Nanobody mutations against a bacterial 2-iminobutanoate/2-iminopropanoate deaminase

The target is 2-iminobutanoate/2-iminopropanoate deaminase from Bacteria, and the binder is a nanobody. Residues are numbered sequentially along each chain as shown.

Target: MEGASIERQTELVLEQMKLCLETVGSSLDDVLKSNVYCTSVDKFAAVNAVYSRYFPSDPPARIFVCVPAWPGPFDIEIDCVAAA
Starting nanobody: QVQLQESGGGLVQAGGSLRLSCAASGNIFNIFLTGWYRQAPGKERELVASIISNGSTYYADSVKGRFTISRDNAKNTVYLQMNSLKPEDTAVYYCAAIEAERDGNIYYDDGDRRYWGQGTQVTVSS

Here is the predicted structure of the unmutated complex.
Amino acid sequence: MEGASIERQTELVLEQMKLCLETVGSSLDDVLKSNVYCTSVDKFAAVNAVYSRYFPSDPPARIFVCVPAWPGPFDIEIDCVAAA
Amino acid sequence: QVQLQESGGGLVQAGGSLRLSCAASGNIFNIFLTGWYRQAPGKERELVASIISNGSTYYADSVKGRFTISRDNAKNTVYLQMNSLKPEDTAVYYCAAIEAERDGNIYYDDGDRRYWGQGTQVTVSS
Repeated sequence: MEGASIERQTELVLEQMKLCLETVGSSLDDVLKSNVYCTSVDKFAAVNAVYSRYFPSDPPARIFVCVPAWPGPFDIEIDCVAAA
Repeated sequence: QVQLQESGGGLVQAGGSLRLSCAASGNIFNIFLTGWYRQAPGKERELVASIISNGSTYYADSVKGRFTISRDNAKNTVYLQMNSLKPEDTAVYYCAAIEAERDGNIYYDDGDRRYWGQGTQVTVSS
């Protein structure tokens, strides 16, 4: 993810999450809550633009957390709780 | 509840300019993001530009350098200045707002606190 835009990073994270859910017989439609961790609040609008494509209607509850000190190469992480 | 009222749309020649306004009223204290979206016939609604409570802005690649979003806090109004308009900018433009509750660095959004205006038509003729 060499210098990828926040939009592209968000896409990659959400595609990976979708694949993980599908592997265990679940889907994005089964998500109850998502936690979005990002390095800066000013990226929220761009993250939300991508996120809304994956949750176009009836989105799950969401927490957006700013983590200002992060040593890794990525600016965003997303995890979720899904129905069993 | 939050009400959003768009204005400023119309017909303009390619290369021209328009300024859209989005006036917010009601219980506006928790608005975190205000954005402009557009939807052309047969296409999905797409984000054009947004501004968050700290003043930071986002622009879609297709409008960068041509459109400017700004906010007047005294009037509770967000503007979209659209310059160098192209026929592909033709769409209904919607103002949207997202409320979020804040606790330090955590923003909580339950999905039910998104508000839309009724839209304003922008038509760019060749």

Every structure and every outcome below is computed; nothing here has been measured in a binding experiment.

The first round makes the mutation D110A in CDR3 of the starting nanobody. It ranks about the same, so the baseline stays as it is. Asp110 only grazes the target's Pro59 and Ala61, and Ala110 still brushes Ala61. Losing a charged side chain probably matters little here because it has no strong partner on the target. Nearby, the side chain of Asn105 gains a modelled hydrogen bond to the backbone of Cys66, and Asp109 packs against Arg62, but neither shifts the ranking.

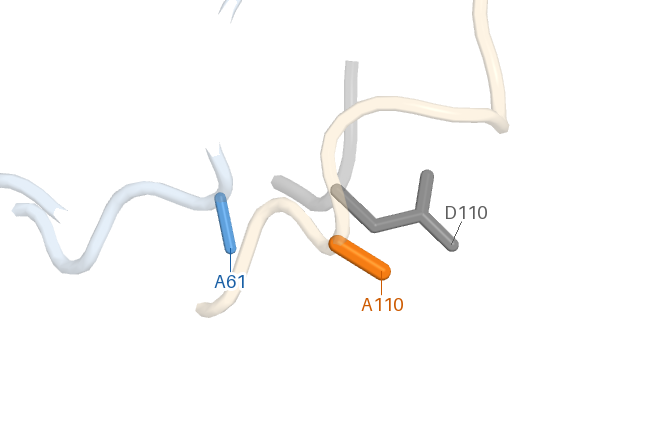
D110A, with the old side chain in gray, the new one in orange and the target's Ala61 in blue. These views use one predicted model apiece and draw its polar contacts as dashes; the text counts only contacts that most of the models share.

The next round tests N105Y, also in CDR3. It ranks worse than the baseline and is dropped. Asn105 packs against the target's Cys66 and pairs with it backbone to backbone. With Tyr105 the model no longer places the residue reliably, so its new contacts are unknown. The ring is much larger than the Asn side chain, and crowding beside Cys66 is a likely reason.

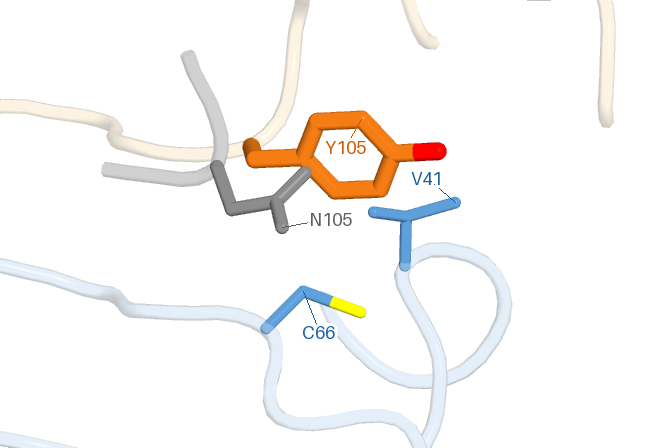
N105Y beside the target's Val41 and Cys66.

In CDR2, the mutation is Y58I. The calculation disfavors it, and Tyr58 stays. In the baseline this tyrosine lies over the target's Glu7, Ala45 and Ala46; Ile58 has no placement that can be trusted. Isoleucine is hydrophobic too, but it lacks the broad aromatic face, which may be what covers these small alanines.

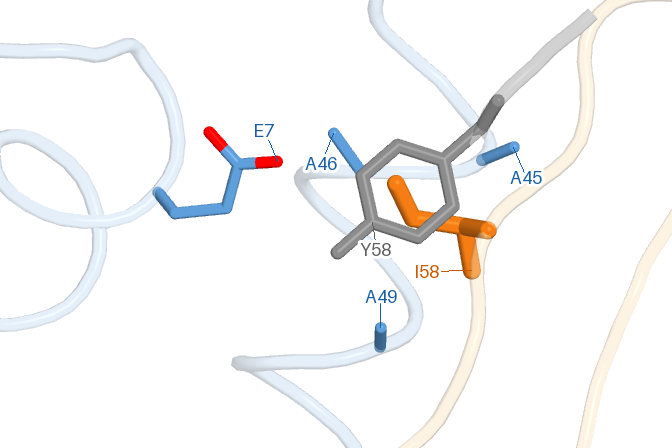
Y58I beside the target's Glu7, Ala45, Ala46 and Ala49.

Two mutations come together in the following round: F32V in CDR1 and Y58H in CDR2. The pair is inferior by the score, and neither is kept. Phe32 packs on the target's Val41 and Phe44, while Tyr58 covers Glu7, Ala45 and Ala46. Neither replacement is positioned with confidence. Both are smaller than the residues they replace, so lost hydrophobic cover is a plausible cause, but the round cannot say which change does the harm.

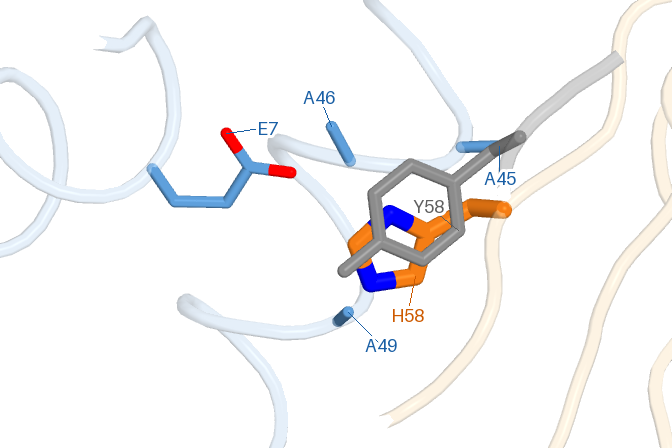
Y58H beside the target's Glu7, Ala45, Ala46 and Ala49.

S50M, in CDR2, is tried next. It ranks worse, and the baseline keeps Ser50. The serine makes only slight contact with the target's Ala45, and the model is unsure where Met50 would go. A long side chain may simply have too little room at a spot where a small one sits close to the helix.

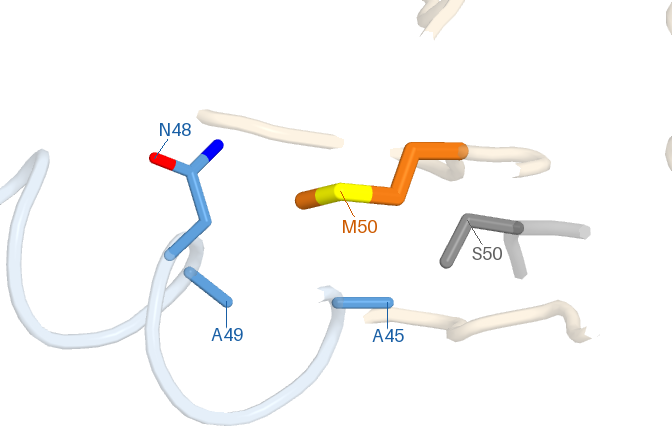
S50M beside the target's Ala45, Asn48 and Ala49.

Another double change pairs L33Y in CDR1 with Y107R in CDR3. The calculation disfavors the combination, which is not carried forward. Leu33 packs on the target's Phe44 and Ala45. Tyr107 packs on Val41 and Phe64 and also forms a backbone-to-backbone hydrogen bond with Phe64. Neither new residue has a dependable position. Arg107 would set a positive charge against a hydrophobic patch, a probable penalty, though the part played by L33Y cannot be separated.

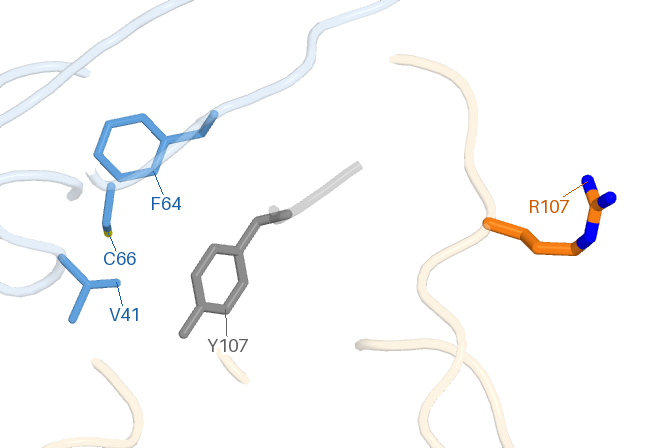
Y107R, laid onto the earlier design's pose, beside the target's Val41, Phe64 and Cys66.

Position 105 returns with N105R. This version is inferior by the score, and Asn105 remains. The baseline's packing and backbone pairing with the target's Cys66 can no longer be confirmed, since the pose of Arg105 is uncertain. Like tyrosine, arginine is far bulkier than asparagine, so limited space would account for both results here.

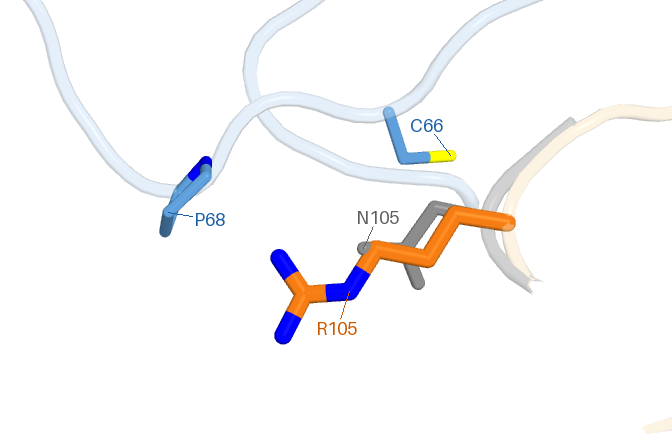
N105R beside the target's Cys66 and Pro68.

Y58N puts a small polar residue at the CDR2 position that faces the helix. It ranks worse than the baseline and goes no further. The tyrosine's packing on the target's Glu7, Ala45 and Ala46 is not replaced by any contact the model can vouch for. Asparagine has neither the size nor the aromatic surface of tyrosine, which probably leaves the alanines less well covered.

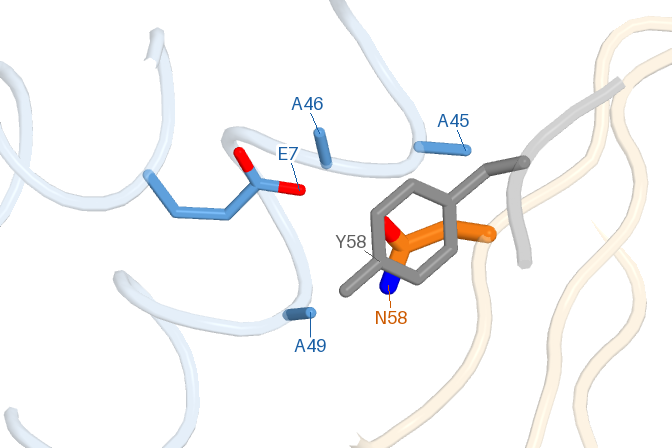
Y58N beside the target's Glu7, Ala45, Ala46 and Ala49.

Y107I changes the CDR3 residue that packs on the target's Val41 and Phe64. It ranks far better, and the design carrying it becomes the baseline. Ile107 keeps the backbone-to-backbone hydrogen bond with Phe64 and still packs on that residue, while trading Val41 for Phe44. The binder's Ile52 also comes to rest on Phe44. A compact, wholly hydrophobic side chain likely suits this greasy patch better than a larger ring bearing a polar hydroxyl.

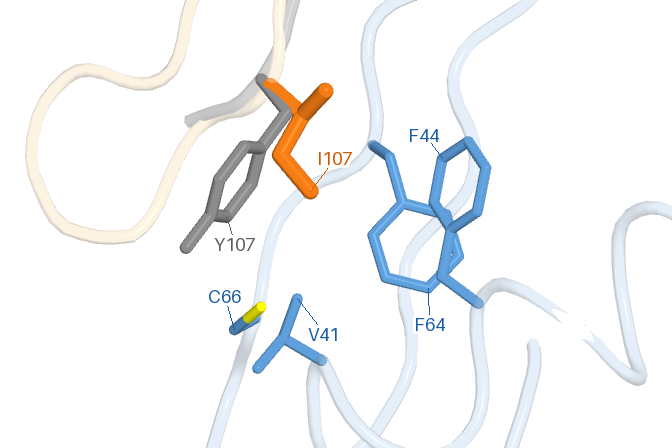
Y107I beside the target's Val41, Phe44, Phe64 and Cys66.

On this new baseline, Y58H in CDR2 is combined with R114L in CDR3. The pair ranks far worse and is rejected. Tyr58 now reaches the target's Ala49 as well as Glu7, Ala45 and Ala46, and His58 has no reliable pose to match it. Arg114 sits near the target's Arg62, a like charge, so leucine would remove a repulsion; any such benefit does not rescue the pair. The smaller, more polar histidine may be to blame, but the effects are not separated.

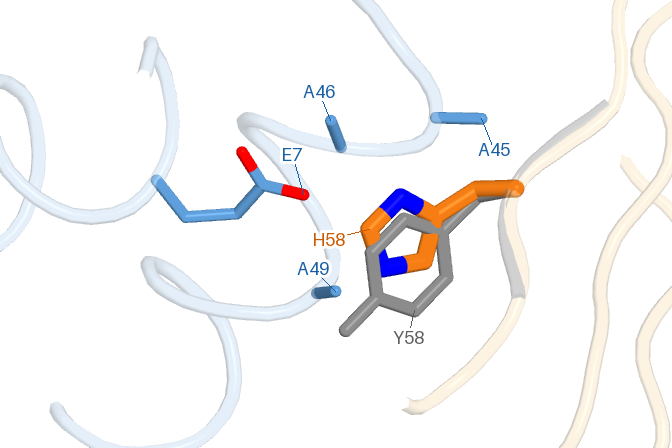
Y58H, laid onto the earlier design's pose, beside the target's Glu7, Ala45, Ala46 and Ala49.

The round after that joins N54R in CDR2 with R102Y in CDR3. Together they are superior by the score, and both enter the baseline alongside Y107I. Asn54 has a hydrogen bond to the target's Asp42; Arg54 forms a salt bridge with it and packs on Val41. Tyr102 packs on Val41, as Arg102 did. Opposite charges at Asp42 offer a sensible explanation, although the credit belongs to the pair. Around them, Ile107 regains Val41, and the side chain of Ser56 moves its hydrogen bond from the side chain of Asp42 to its backbone. Leu33 loses its packing on Asn48, and Asn105 its packing on Cys66.

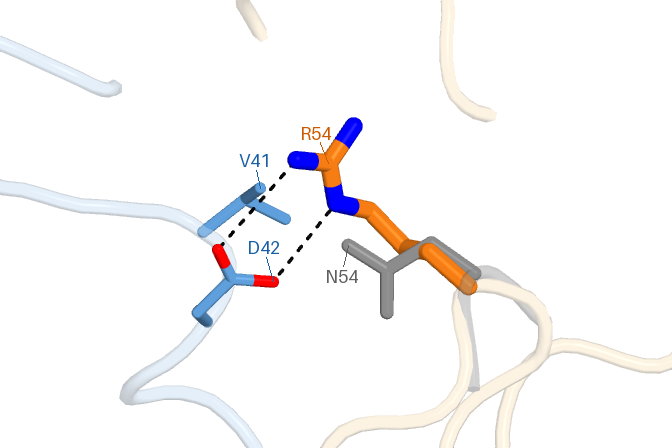
N54R beside the target's Val41 and Asp42.

G111N alters a CDR3 glycine that lightly touches the target's Pro59, Pro60 and Ala61. The calculation strongly disfavors it, and Gly111 is retained. On paper the contacts improve: the Asn111 side chain has a hydrogen bond to the backbone of Pro59 and packs on both prolines. They therefore do not explain the result. Glycine allows backbone shapes that other residues resist, so strain in the loop is one possibility.

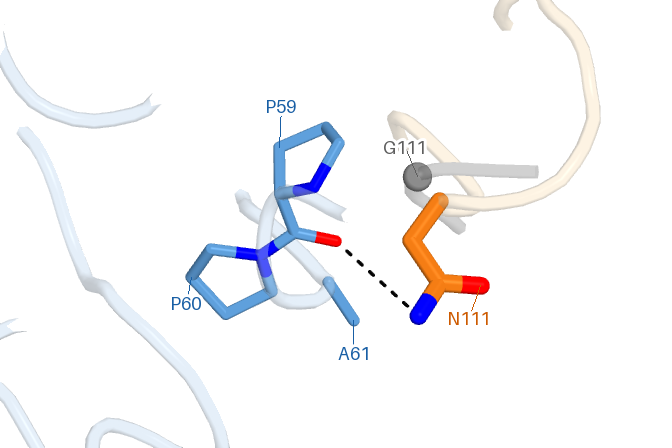
G111N beside the target's Pro59, Pro60 and Ala61.

I107L and R114K, both in CDR3, are made together. The pair ranks far worse, and the baseline is unchanged. Leu107 keeps Phe44, Phe64 and the backbone hydrogen bond but loses Val41. Lys114 retains the positive charge and has no steady contact with the target. Tyr108 also stops packing on Ile63, while Phe32 picks up Val41 and Leu33 picks up Asn48. Leucine is as hydrophobic as isoleucine but differently branched, so shape may matter; these modest changes hardly account for so large a drop.

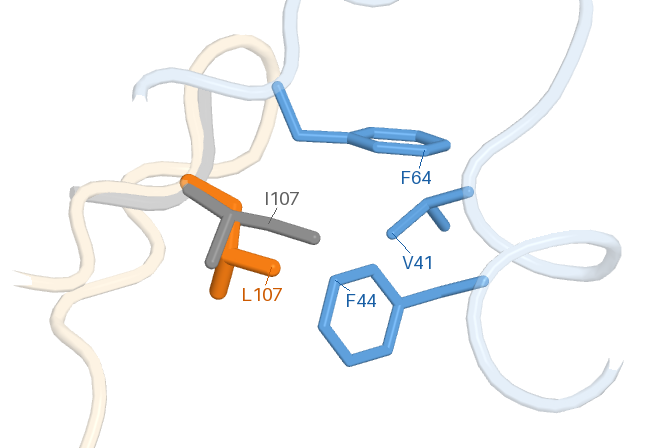
I107L beside the target's Val41, Phe44 and Phe64.

N105Y is then tried again, this time with I107Y, which restores the starting residue at 107. The combination is far inferior by the score, and Asn105 and Ile107 both stay. The baseline has backbone pairing to the target's Cys66 and Phe64, plus Ile107 packing on Val41, Phe44 and Phe64. Neither tyrosine is placed with confidence. Two bulky rings so close together probably fit poorly, though their shares of the loss are unknown.

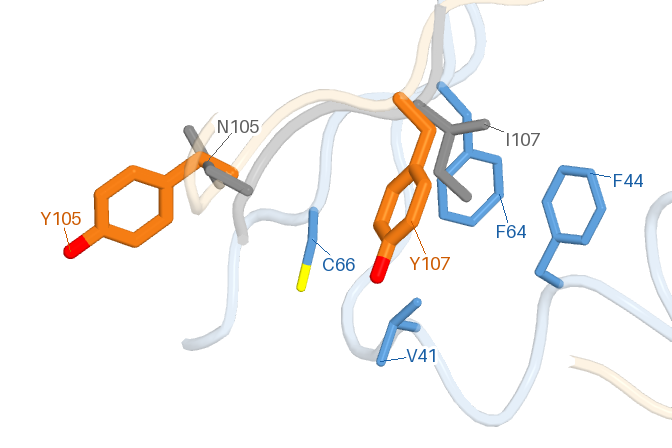
I107Y and N105Y beside the target's Val41, Phe44, Phe64 and Cys66.

S50L and Y58V, both in CDR2, form the next pair. They rank far worse than the baseline and are discarded. Ser50 barely meets the target's Ala45, whereas Tyr58 packs on Glu7, Ala45, Ala46 and Ala49; the model settles on no firm pose for either replacement. The pair adds bulk where the residue was small and removes an aromatic ring where it was large, and either change could hurt.

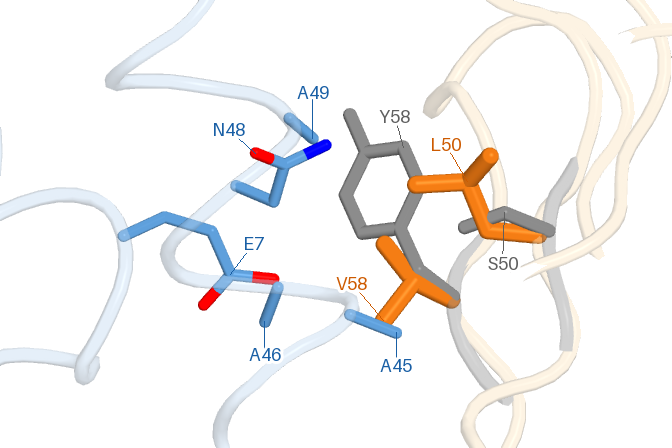
Y58V and S50L, laid onto the earlier design's pose, beside the target's Glu7, Ala45, Ala46, Asn48 and Ala49.

The last round combines D109W and D110E in CDR3. The calculation strongly disfavors them, and neither is adopted. Asp109 has both a salt bridge and a backbone-to-backbone hydrogen bond with the target's Arg62, while Asp110 only skims Ala61. Neither new side chain has a trustworthy position. Tryptophan cannot supply the negative charge that pairs with Arg62, which is the likelier problem, since D110E keeps its charge; still, the two were not tested apart.

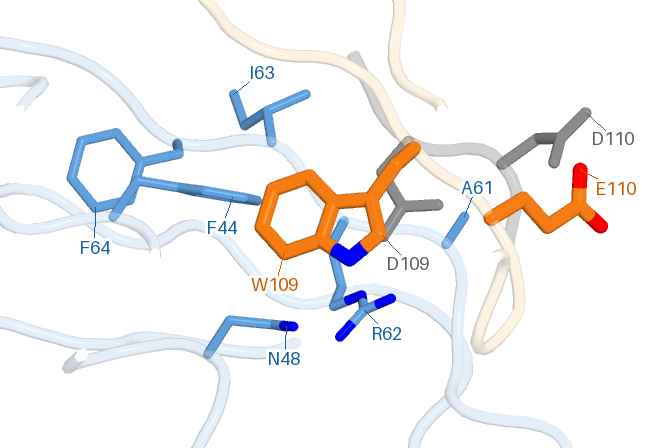
D109W and D110E beside the target's Phe44, Asn48, Ala61, Arg62, Ile63 and Phe64.

The overall best design is therefore the starting nanobody with Y107I, N54R and R102Y, and it ranks far better than the start.

Final nanobody: QVQLQESGGGLVQAGGSLRLSCAASGNIFNIFLTGWYRQAPGKERELVASIISRGSTYYADSVKGRFTISRDNAKNTVYLQMNSLKPEDTAVYYCAAIEAEYDGNIIYDDGDRRYWGQGTQVTVSS

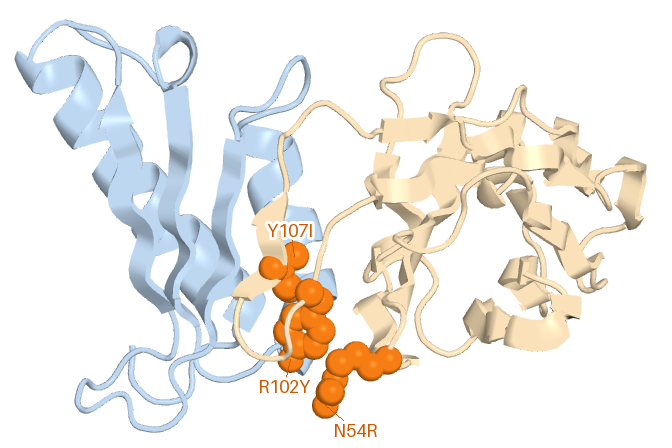
The whole final complex, with the target in pale blue, the binder in pale orange and the side chains that differ from the start as orange spheres.

What the predictions favor against this target is a hydrophobic center with charged contacts at its edges. Position 107 faces Val41, Phe44 and Phe64, and isoleucine is the best residue tried there. Tyrosine ranks lower in the direct swap, and arginine and leucine fare badly only in pairs, so the case against those two is less certain. Position 58 calls for a large aromatic side chain over Glu7 and the alanines at 45, 46 and 49: isoleucine and asparagine each lose on their own, and histidine and valine lose in company.

Close to the target, small residues are worth keeping. Asn105 gives way to neither tyrosine nor arginine, Ser50 does not welcome methionine, and Gly111 does not welcome asparagine even when new contacts appear. Leucine at 50 points the same way, but only alongside Y58V.

Charge should be matched to the target. A positive residue at 54 suits Asp42, and a negative one at 109 suits Arg62, although both lessons rest on paired mutations. Arg114 sits near Arg62 with the same charge, yet neither paired attempt to replace it helps, so that position remains open. Asp110 matters little, at least when changed to alanine in the starting design. Leu47, Ile52, Ile106 and Tyr108 also pack on the target in the final model, but they were never varied, so keeping them hydrophobic is a reasonable default rather than a tested rule.